Biochemist: One valine in a strand of the target, a DUF4252 domain-containing protein from Barnesiella, offers its backbone to two residues of our nanobody at once.

The target sequence is: MLVMKRLYKILITSLLLVGTSVAQAQEGLAIAPLFAGQYNHDKQAVVVLIKGDKLKEYHLSLFRSIAITDRPDDVALFEAAVRADSSKANNSETVKSGNNTIAGYYQLPPASPGGENRFILFRKLSPDDATLIYLEGHTQLDRLIKLFINKKQ

The starting nanobody is: QVQLVESGGGSVQAGGSLRLSCAASGNTFKRYAMGWFRQAPGKEREGVAALIGYAGITYYADSVKGRFTVSLDNAKNTVYLQMNSLKPEDTALYYCAALRLVPVDIDDLKEYADYWGQGTQVTVSA

A model of the two together, with the target as the first chain:
């Protein structure tokens, strides 16, 4: 009993450290597990993955998004993950309604030297509805806000 | 529960233009990405264009890029396909579809369509 408790604690601690140190571009971010496939078959989610030449005009190499509807627990989960990653940002912009933050847009440095900038765009449309977008590319946050947040259709 | 109704098909001479409409029920654009597909006689249904409305991203099959434009009117709950510089090879039955998963390759797009409209015929004469 006591030995298994200690092994459990060591195992949990080791898993947390490994999860925070994985070197893939999106890995090591608190939002990364959200993109691991759990929403791919969710009837209240729209999941998008685009990469390659289709993104060239946007100066992006990767676009991932999850839009969720009528899921207040998942909205809260997304907010918490984005808040955890926001400390890594070297440029950011938030939008508030009253005292509530309803959107957060973050530019993160590359995961490794010579890599592309990383971006997190999060909008809480209501307590039950949110969109999370993760991007990689050779661009800047203000351009992405114009393209994806302030763009008229 | 999703209903999709295409309209705007017809006959046109090569070089002409048509605009297809896809009216969607309820909150479809809030819950789905939208795609346009076509099927010529004796051919497989193929992806033409996709629109991720909440992100403003569009992408196109190489055969239509530069000639076709997909757009959205949220107030009317309608997605459009503007088809310019039409060629006889564009003759097909055109469908709109709602997708919950948008894959990397447009050729795979039909595998992830959850709902389809009935289709609208486009005929382009030489």
């Amino acid at each position: 009993m006591l030995v298994m408790k200690r092994l459990y604690k060591i195992l949990i601690t080791s898993l947390l450290l490994v999860g925070t140190s994985v070197a893939q571009a999106q890995e090591g971010l608190a939002i990364a597990p959200l993109f691991a496939g759990q929403y791919n078959h969710d009837k209240q989610a729209v999941v998008v993955l685009i990469k390659g030449d289709k993104l060239k005009e946007y100066h992006l190499s990767l676009f991932r998004s999850i839009a969720i509807t009528d899921r207040p627990d998942d909205v809260a989960l997304f907010e918490a993950a984005v808040r955890a990653d926001s400390s890594k940002a070297n440029n950011s912009e938030t939008v508030k309604s009253g005292n509530n933050t309803i959107a957060g847009y973050y530019q993160l440095p590359p995961a490794s030297p010579g890599g592309e900038n990383r971006f997190i765009l999060f909008r809480k449309l209501s307590p039950d509805d949110a969109t999370l977008i993760y991007l990689e590319g050779h661009t800047q946050l203000d351009r992405l806000i114009k393209l994806f947040i302030n763009k008229k259709q | 529960q999703v209903q999709l109704v295409e309209s705007g098909g017809g006959s046109v001479q090569a070089g002409g233009s048509l605009r297809l409409s896809c009216a969607a029920s309820g909150n479809t654009f809030k819950r789905y990405a939208m795609g346009w597909f076509r099927q010529a006689p004796g051919k497989e249904r193929e992806g033409v264009a996709a629109l991720i409305g909440y992100a403003g991203i569009t992408y196109y099959a190489d055969s239509v890029k530069g000639r076709f434009t997909v757009s959205l009117d949220n107030a009317k709950n309608t997605v459009y396909l503007q088809m310019n510089s039409l060629k006889p090879e564009d003759t097909a039955l055109y469908y709109c579809a709602a997708l919950r998963l948008v894959p990397v390759d447009i050729d795979d797009l039909k595998e992830y369509a959850d709902y389809w409209g009935q289709g609208t015929q486009v005929t382009v004469s030489a």

Numbering runs sequentially along each chain, with no antibody scheme. What surrounds that valine?

Structural biologist: That is target Val47, and the binder's CDR3 runs alongside its strand. CDR2 covers the neighbouring sheet and helices, while binder Lys30 and Arg31 form salt bridges with target Asp129 and Asp70. Every structure and outcome here is computed, with no experimental confirmation.

Biochemist: Is the binder swap pair p.Ile52Tyr+p.Gly56Glu expected to enhance or reduce affinity?

Structural biologist: Expected to reduce it. In the parent, our best design so far, binder Ile52 rests on target Val48, and binder Gly56 grazes target Tyr58 and Lys151. Both replacements are bulkier and may crowd CDR2, but the new complex is too uncertain to read.

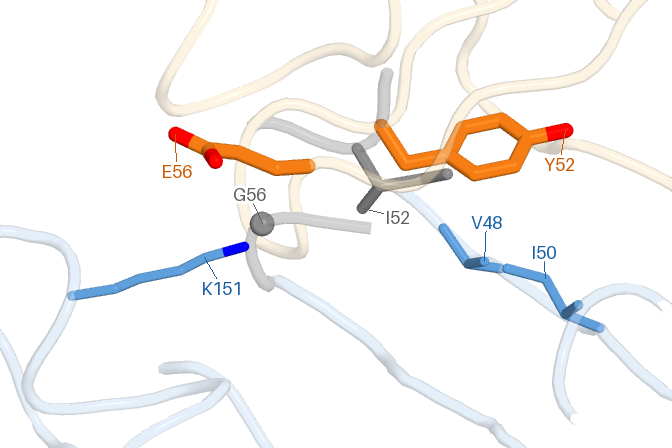
Binder p.Ile52Tyr+p.Gly56Glu near target Val48, Ile50 and Lys151, with old side chains gray, new ones orange and target residues blue. The close-ups each come from a single predicted structure, whose polar contacts are dashed; only those that persist from model to model count as bonds in the text.

Biochemist: For predicted binding, is p.Tyr32Leu+p.Tyr54Phe a good idea or a bad one?

Structural biologist: A bad one; predicted binding drops, with no reliable pose. Binder Tyr32 only brushes target Val46, whereas binder Tyr54 lies against target Val46, Ser65, Ala67 and Thr131 and hydrogen-bonds to that serine. Phenylalanine lacks the hydroxyl, which could matter, though either swap may be responsible.

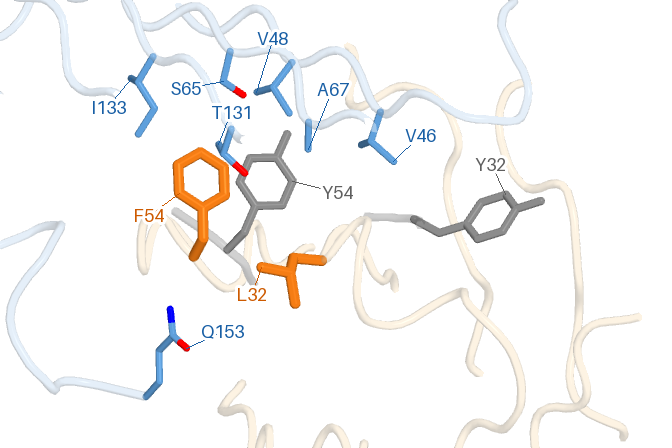
Binder p.Tyr32Leu+p.Tyr54Phe with target Val46, Ser65, Ala67 and Thr131.

Biochemist: How does p.Tyr54Val+p.Tyr59Glu alter the modelled interaction?

Structural biologist: It diminishes it, leaving the binder's placement uncertain. Valine is probably too short to cover the patch under binder Tyr54. Binder Tyr59 leans on target Lys54, and although glutamate could pair with a lysine, the combination shows no benefit.

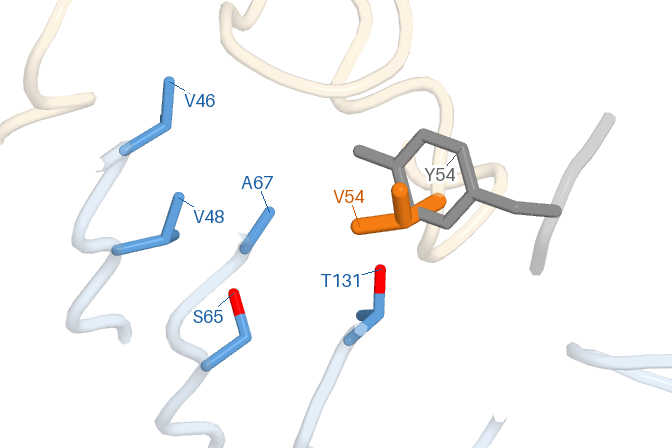
Binder p.Tyr54Val with target Val46, Ser65, Ala67 and Thr131.

Biochemist: Tell me what p.Val102Leu does to predicted affinity.

Structural biologist: It lowers it. Binder Val102 makes backbone hydrogen bonds with target Val47 and Leu49 while its side chain sits on target Val48. No trustworthy pose emerges with leucine, but valine's compact, beta-branched shape plausibly suits this strand pairing better.

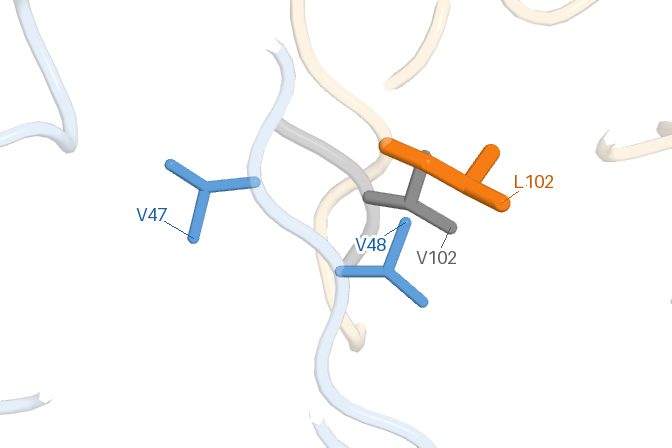
Binder p.Val102Leu beside target Val47 and Val48.

Biochemist: Say whether p.Tyr54Arg raises predicted binding.

Structural biologist: It doesn't; it lowers it, and the geometry is unresolved. This swap isolates binder position 54. I infer that the small, uncharged target residues there prefer tyrosine's flat ring and hydroxyl to a flexible, charged chain. The starting design is still the parent.

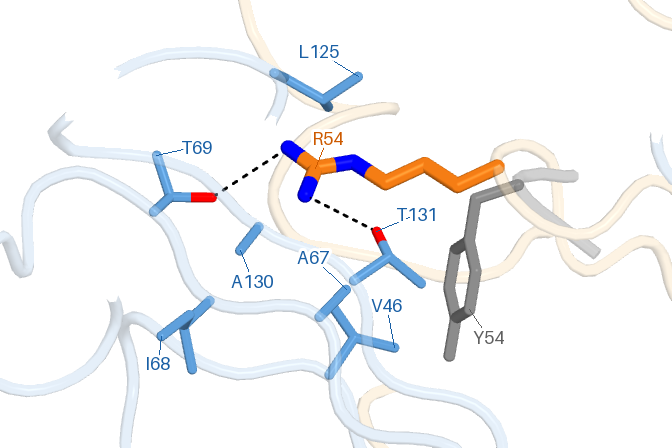
Binder p.Tyr54Arg near target Val46, Ala67, Thr69 and Thr131.

Biochemist: Should we expect p.Ile57Leu to enhance or reduce affinity?

Structural biologist: It is expected to enhance it, and this becomes the parent. Binder Ile57 sits against target Ile50, Phe63 and Phe148. Leucine keeps all three and adds target Tyr58, so branching farther from the backbone seems to fit this hydrophobic cluster better. Elsewhere, binder Leu101 reaches target Asn40, and the backbone of binder Tyr54 hydrogen-bonds to target Arg123.

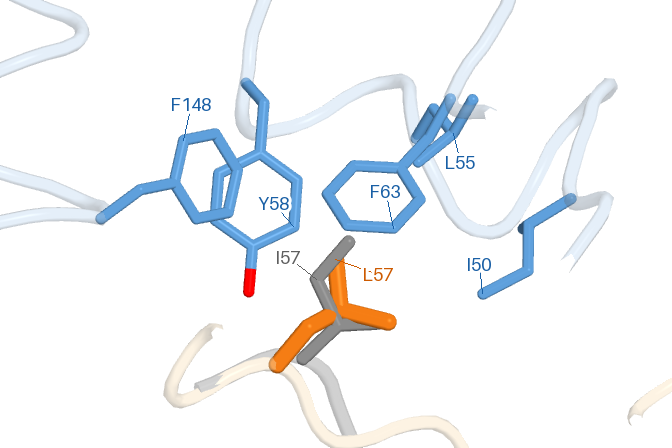
Binder p.Ile57Leu among target Ile50, Leu55, Tyr58, Phe63 and Phe148.

Biochemist: Good idea or bad for modelled binding: p.Leu99Ala+p.Leu109Phe?

Structural biologist: Good; predicted affinity rises sharply, and both swaps are carried forward. Their own contacts don't explain it: binder residue 99 skims target Val46 before and after, and residue 109 has no consistent target contact. They may reshape CDR3 from within. Binder Tyr54 gains a hydrogen bond to the target Val46 backbone, binder Thr58 one to target Tyr58, and binder Lys65 a salt bridge with target Glu57. Meanwhile binder Lys30 lets go of target Thr69 and Asp129, and binder Leu57 of target Ile50.

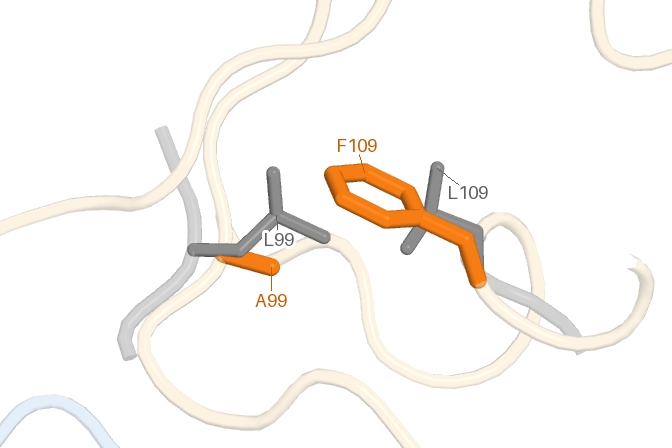
Binder p.Leu99Ala+p.Leu109Phe, with no target residue near enough to draw.

Biochemist: How does p.Thr28Ile+p.Pro103Val+p.Val104Gly change the predicted interaction?

Structural biologist: It leaves it about the same, so the parent stays. Binder residue 28 remains clear of the target. Binder Val103 settles on target Leu49, which proline only grazed. Binder Gly104 gives up valine's packing and backbone bond with target Lys51 for a backbone bond with target Leu49. Binder Leu101 loses that same leucine, so gains and losses may cancel.

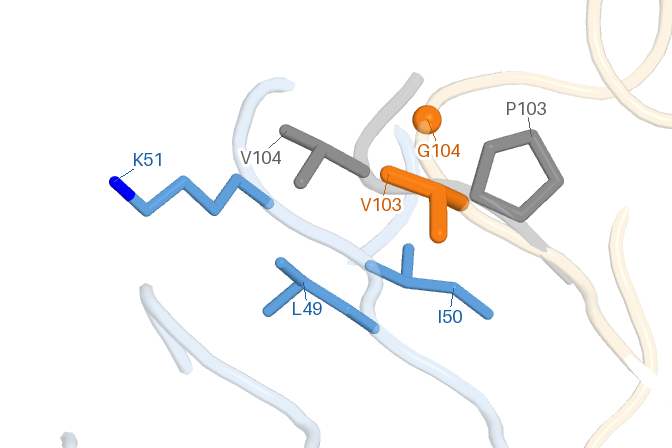
Binder p.Pro103Val+p.Val104Gly along target Leu49, Ile50 and Lys51.

Biochemist: What does p.Tyr54Trp+p.Arg100Met do to computed affinity?

Structural biologist: It lowers it greatly, and no dependable pose remains. Tryptophan is larger than binder Tyr54 and cannot reproduce its hydroxyl bonding. Binder Arg100 rests on target Lys43 and pairs with the target Val47 backbone; methionine could keep that pairing but removes the charge. Their effects can't be separated.

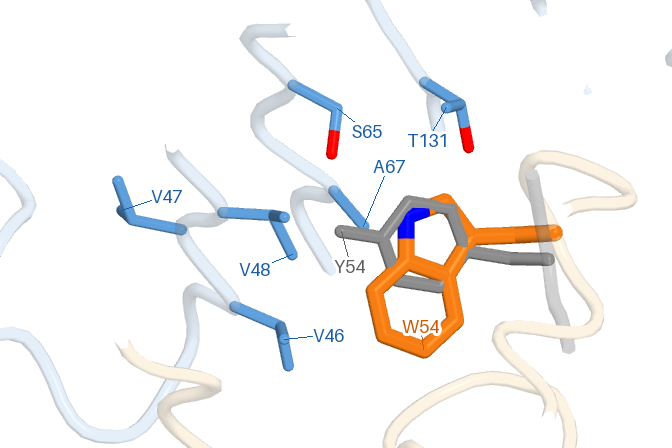
Binder p.Tyr54Trp with target Val46, Ser65, Ala67 and Thr131.

Biochemist: Does p.Arg31Glu+p.Leu101Ser+p.Val104Ile raise predicted binding?

Structural biologist: It doesn't; it lowers it steeply, with no credible placement. Glutamate puts a like charge where binder Arg31 pairs with target Asp70. Serine removes most of the side chain that binder Leu101 lays across target Asn40, Val47 and Leu49. Isoleucine adds bulk by target Lys51. Any of these could contribute.

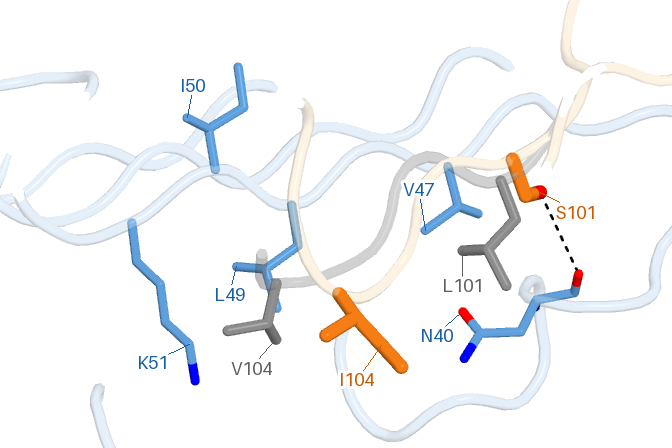
Binder p.Leu101Ser+p.Val104Ile near target Asn40, Val47, Leu49 and Lys51.

Biochemist: Is p.Pro103Val alone expected to enhance or reduce affinity?

Structural biologist: Expected to reduce it. Binder Pro103 grazes target Leu49 and Ile50, and this valine merely grazes Leu49. Binder Leu57 and Tyr59 pick up target Ile50, but binder Leu101 loses target Leu49 and binder Tyr54 its bond to target Val46. Perhaps the loop gives up proline's rigidity for too little packing.

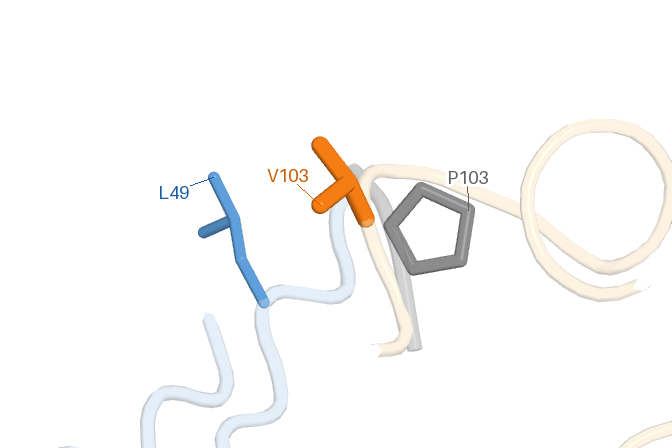
Binder p.Pro103Val beside target Leu49.

Biochemist: Is p.Gly56Leu a good or bad idea for predicted binding?

Structural biologist: Bad; predicted binding drops heavily. The backbone of binder Gly56 hydrogen-bonds to target Lys151, and leucine replaces that bond with side-chain packing. Binder Tyr54, Leu101 and Val102 each lose a contact, although others form. As with the earlier glutamate, I suspect this part of CDR2 needs glycine's small size or backbone freedom.

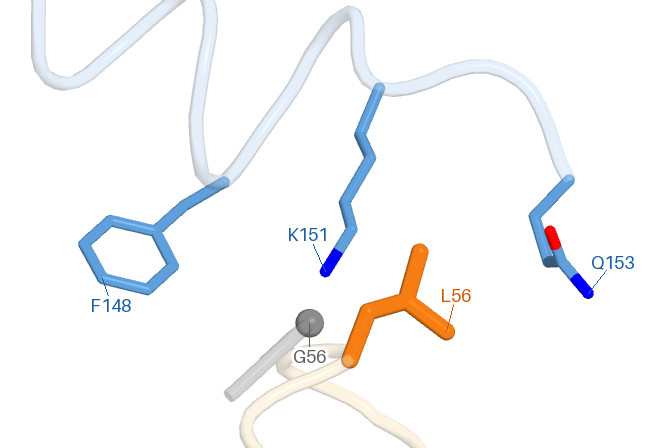
Binder p.Gly56Leu near target Phe148, Lys151 and Gln153.

Biochemist: State how p.Tyr54Arg+p.Arg100Lys+p.Val104Arg alters the modelled interaction.

Structural biologist: It is greatly diminished, and the new contacts can't be trusted. Arginine at binder position 54 was already unfavorable alone. Lysine keeps the charge at binder position 100, while binder Arg104 brings a positive charge toward target Lys51, possibly adding repulsion.

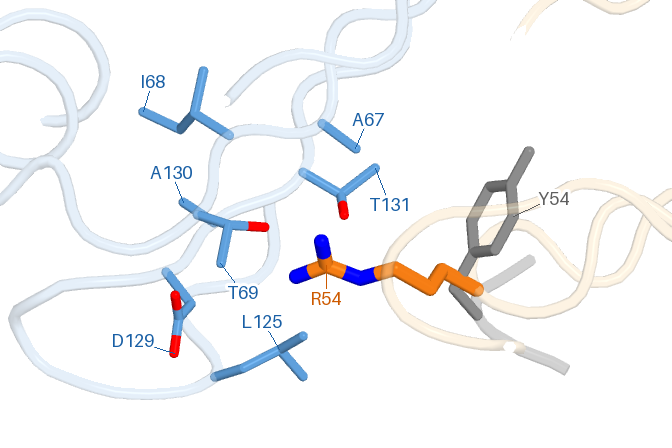
Binder p.Tyr54Arg near target Ala67, Thr69, Asp129 and Thr131.

Biochemist: Tell me what p.Tyr32Leu+p.Leu101Val does to predicted affinity.

Structural biologist: It lowers it a great deal. Binder residue 32 still just brushes target Val46. The shorter binder Val101 hardly reaches target Asn40 and Val47 and misses Leu49. Binder Arg31 also loses target Thr69 and Asp70, so both loops may be paying a price.

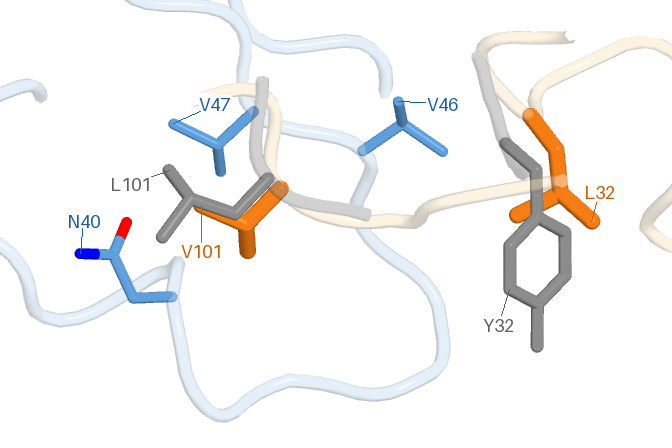
Binder p.Tyr32Leu+p.Leu101Val near target Asn40, Val46 and Val47, with the old binder laid onto the new pose.

Biochemist: Say whether p.Tyr32Arg raises computed binding.

Structural biologist: It doesn't; it lowers it sharply. The faint contact with target Val46 persists, yet binder Arg31 again loses its salt bridge to target Asp70, and binder Tyr54 and Leu101 each shed a contact. Together with the leucine variants, this suggests that binder Tyr32 holds neighbouring residues in position.

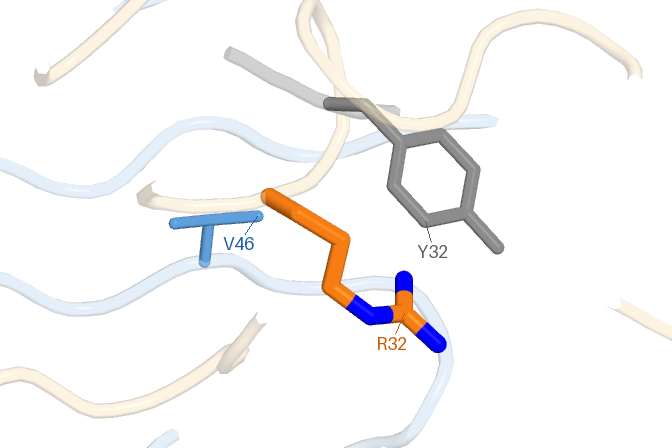
Binder p.Tyr32Arg beside target Val46.

Biochemist: Is p.Pro103Val+p.Val104Gly+p.Ile106Leu expected to enhance or reduce affinity?

Structural biologist: Expected to enhance it, giving a new parent. Again binder Val103 lies on target Leu49, and binder Gly104 bonds to that residue's backbone instead of target Lys51. Binder Leu106 abandons isoleucine's contacts with target Ile50 and Lys54. Binder Tyr59 gains target Ile50, binder Leu57 gains target Leu55, and binder Arg31 hydrogen-bonds to target Thr69, while binder Tyr54 loses two hydrogen bonds. The same swaps at 103 and 104 were neutral alongside p.Thr28Ile, so context seems to matter, but this step isolates no single swap.

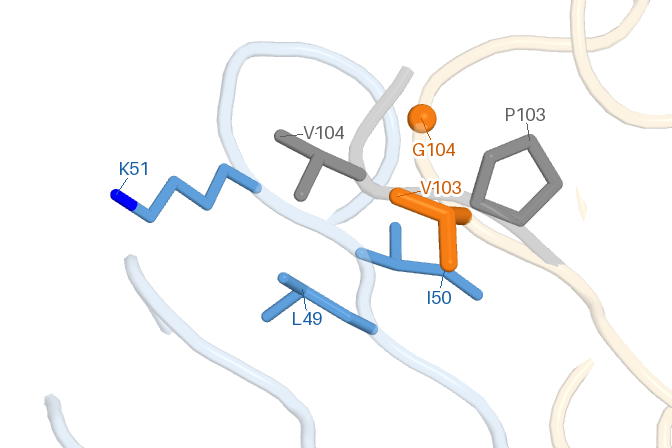
Binder p.Pro103Val+p.Val104Gly against target Leu49, Ile50 and Lys51.

Biochemist: Good idea or bad for predicted binding: p.Arg100Leu?

Structural biologist: Bad; predicted binding drops, and the parent stays. Binder Leu100 keeps arginine's contact with target Lys43 and its backbone bond with target Val47. Only the hydrogen bond from binder Arg31 to target Thr69 disappears, so local contacts explain little.

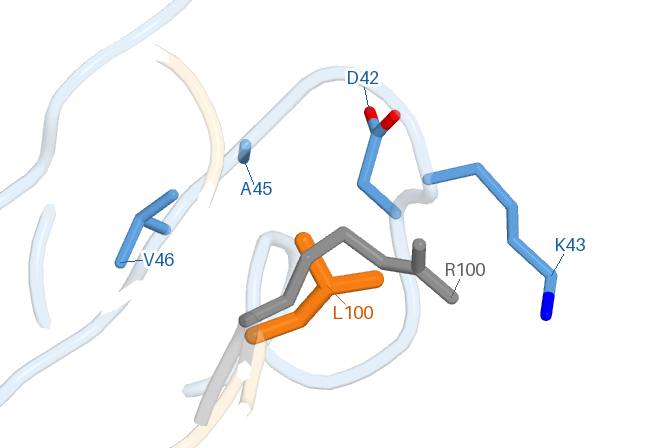
Binder p.Arg100Leu near target Asp42, Lys43, Ala45 and Val46.

Biochemist: Which design comes out best overall?

Structural biologist: The one carrying p.Ile57Leu+p.Leu99Ala+p.Pro103Val+p.Val104Gly+p.Ile106Leu+p.Leu109Phe. It is predicted to bind far better than the start, with a confidently modelled interface.

Its sequence is: QVQLVESGGGSVQAGGSLRLSCAASGNTFKRYAMGWFRQAPGKEREGVAALIGYAGLTYYADSVKGRFTVSLDNAKNTVYLQMNSLKPEDTALYYCAAARLVVGDLDDFKEYADYWGQGTQVTVSA

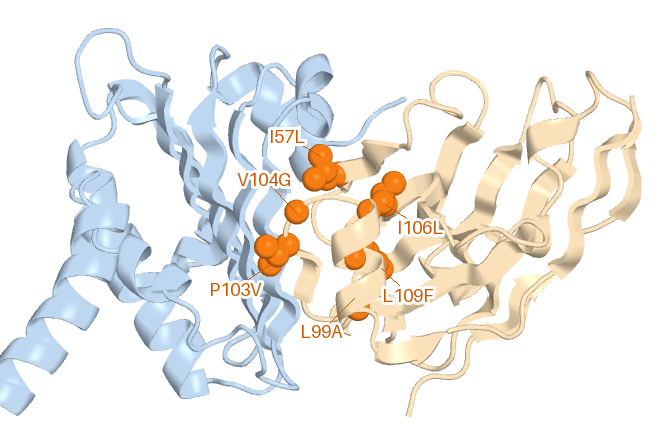
The final complex, with the target pale blue, the binder pale orange and side chains that differ from the start as orange spheres.

Biochemist: So what does this target want from a binder?

Structural biologist: The predictions favor a CDR3 that pairs backbones with target Val47 and Leu49, with arginine at binder position 100, leucine at 101 and compact valine at 102. In CDR2 they favor binder Tyr54 over the sheet, bonding to target Ser65, with glycine at 56 and leucine at 57 against the aromatic cluster. In CDR1 they favor binder Arg31 facing target Asp70, apparently supported by binder Tyr32. Binder Ala99 with Phe109 is favored as a pair, and Val103, Gly104 and Leu106 as a set. They disfavor replacing binder Tyr32, Tyr54 or Arg100, adding bulk at 56 or 102, introducing Val103 alone and, less certainly, shortening 101 or reversing the charge at 31.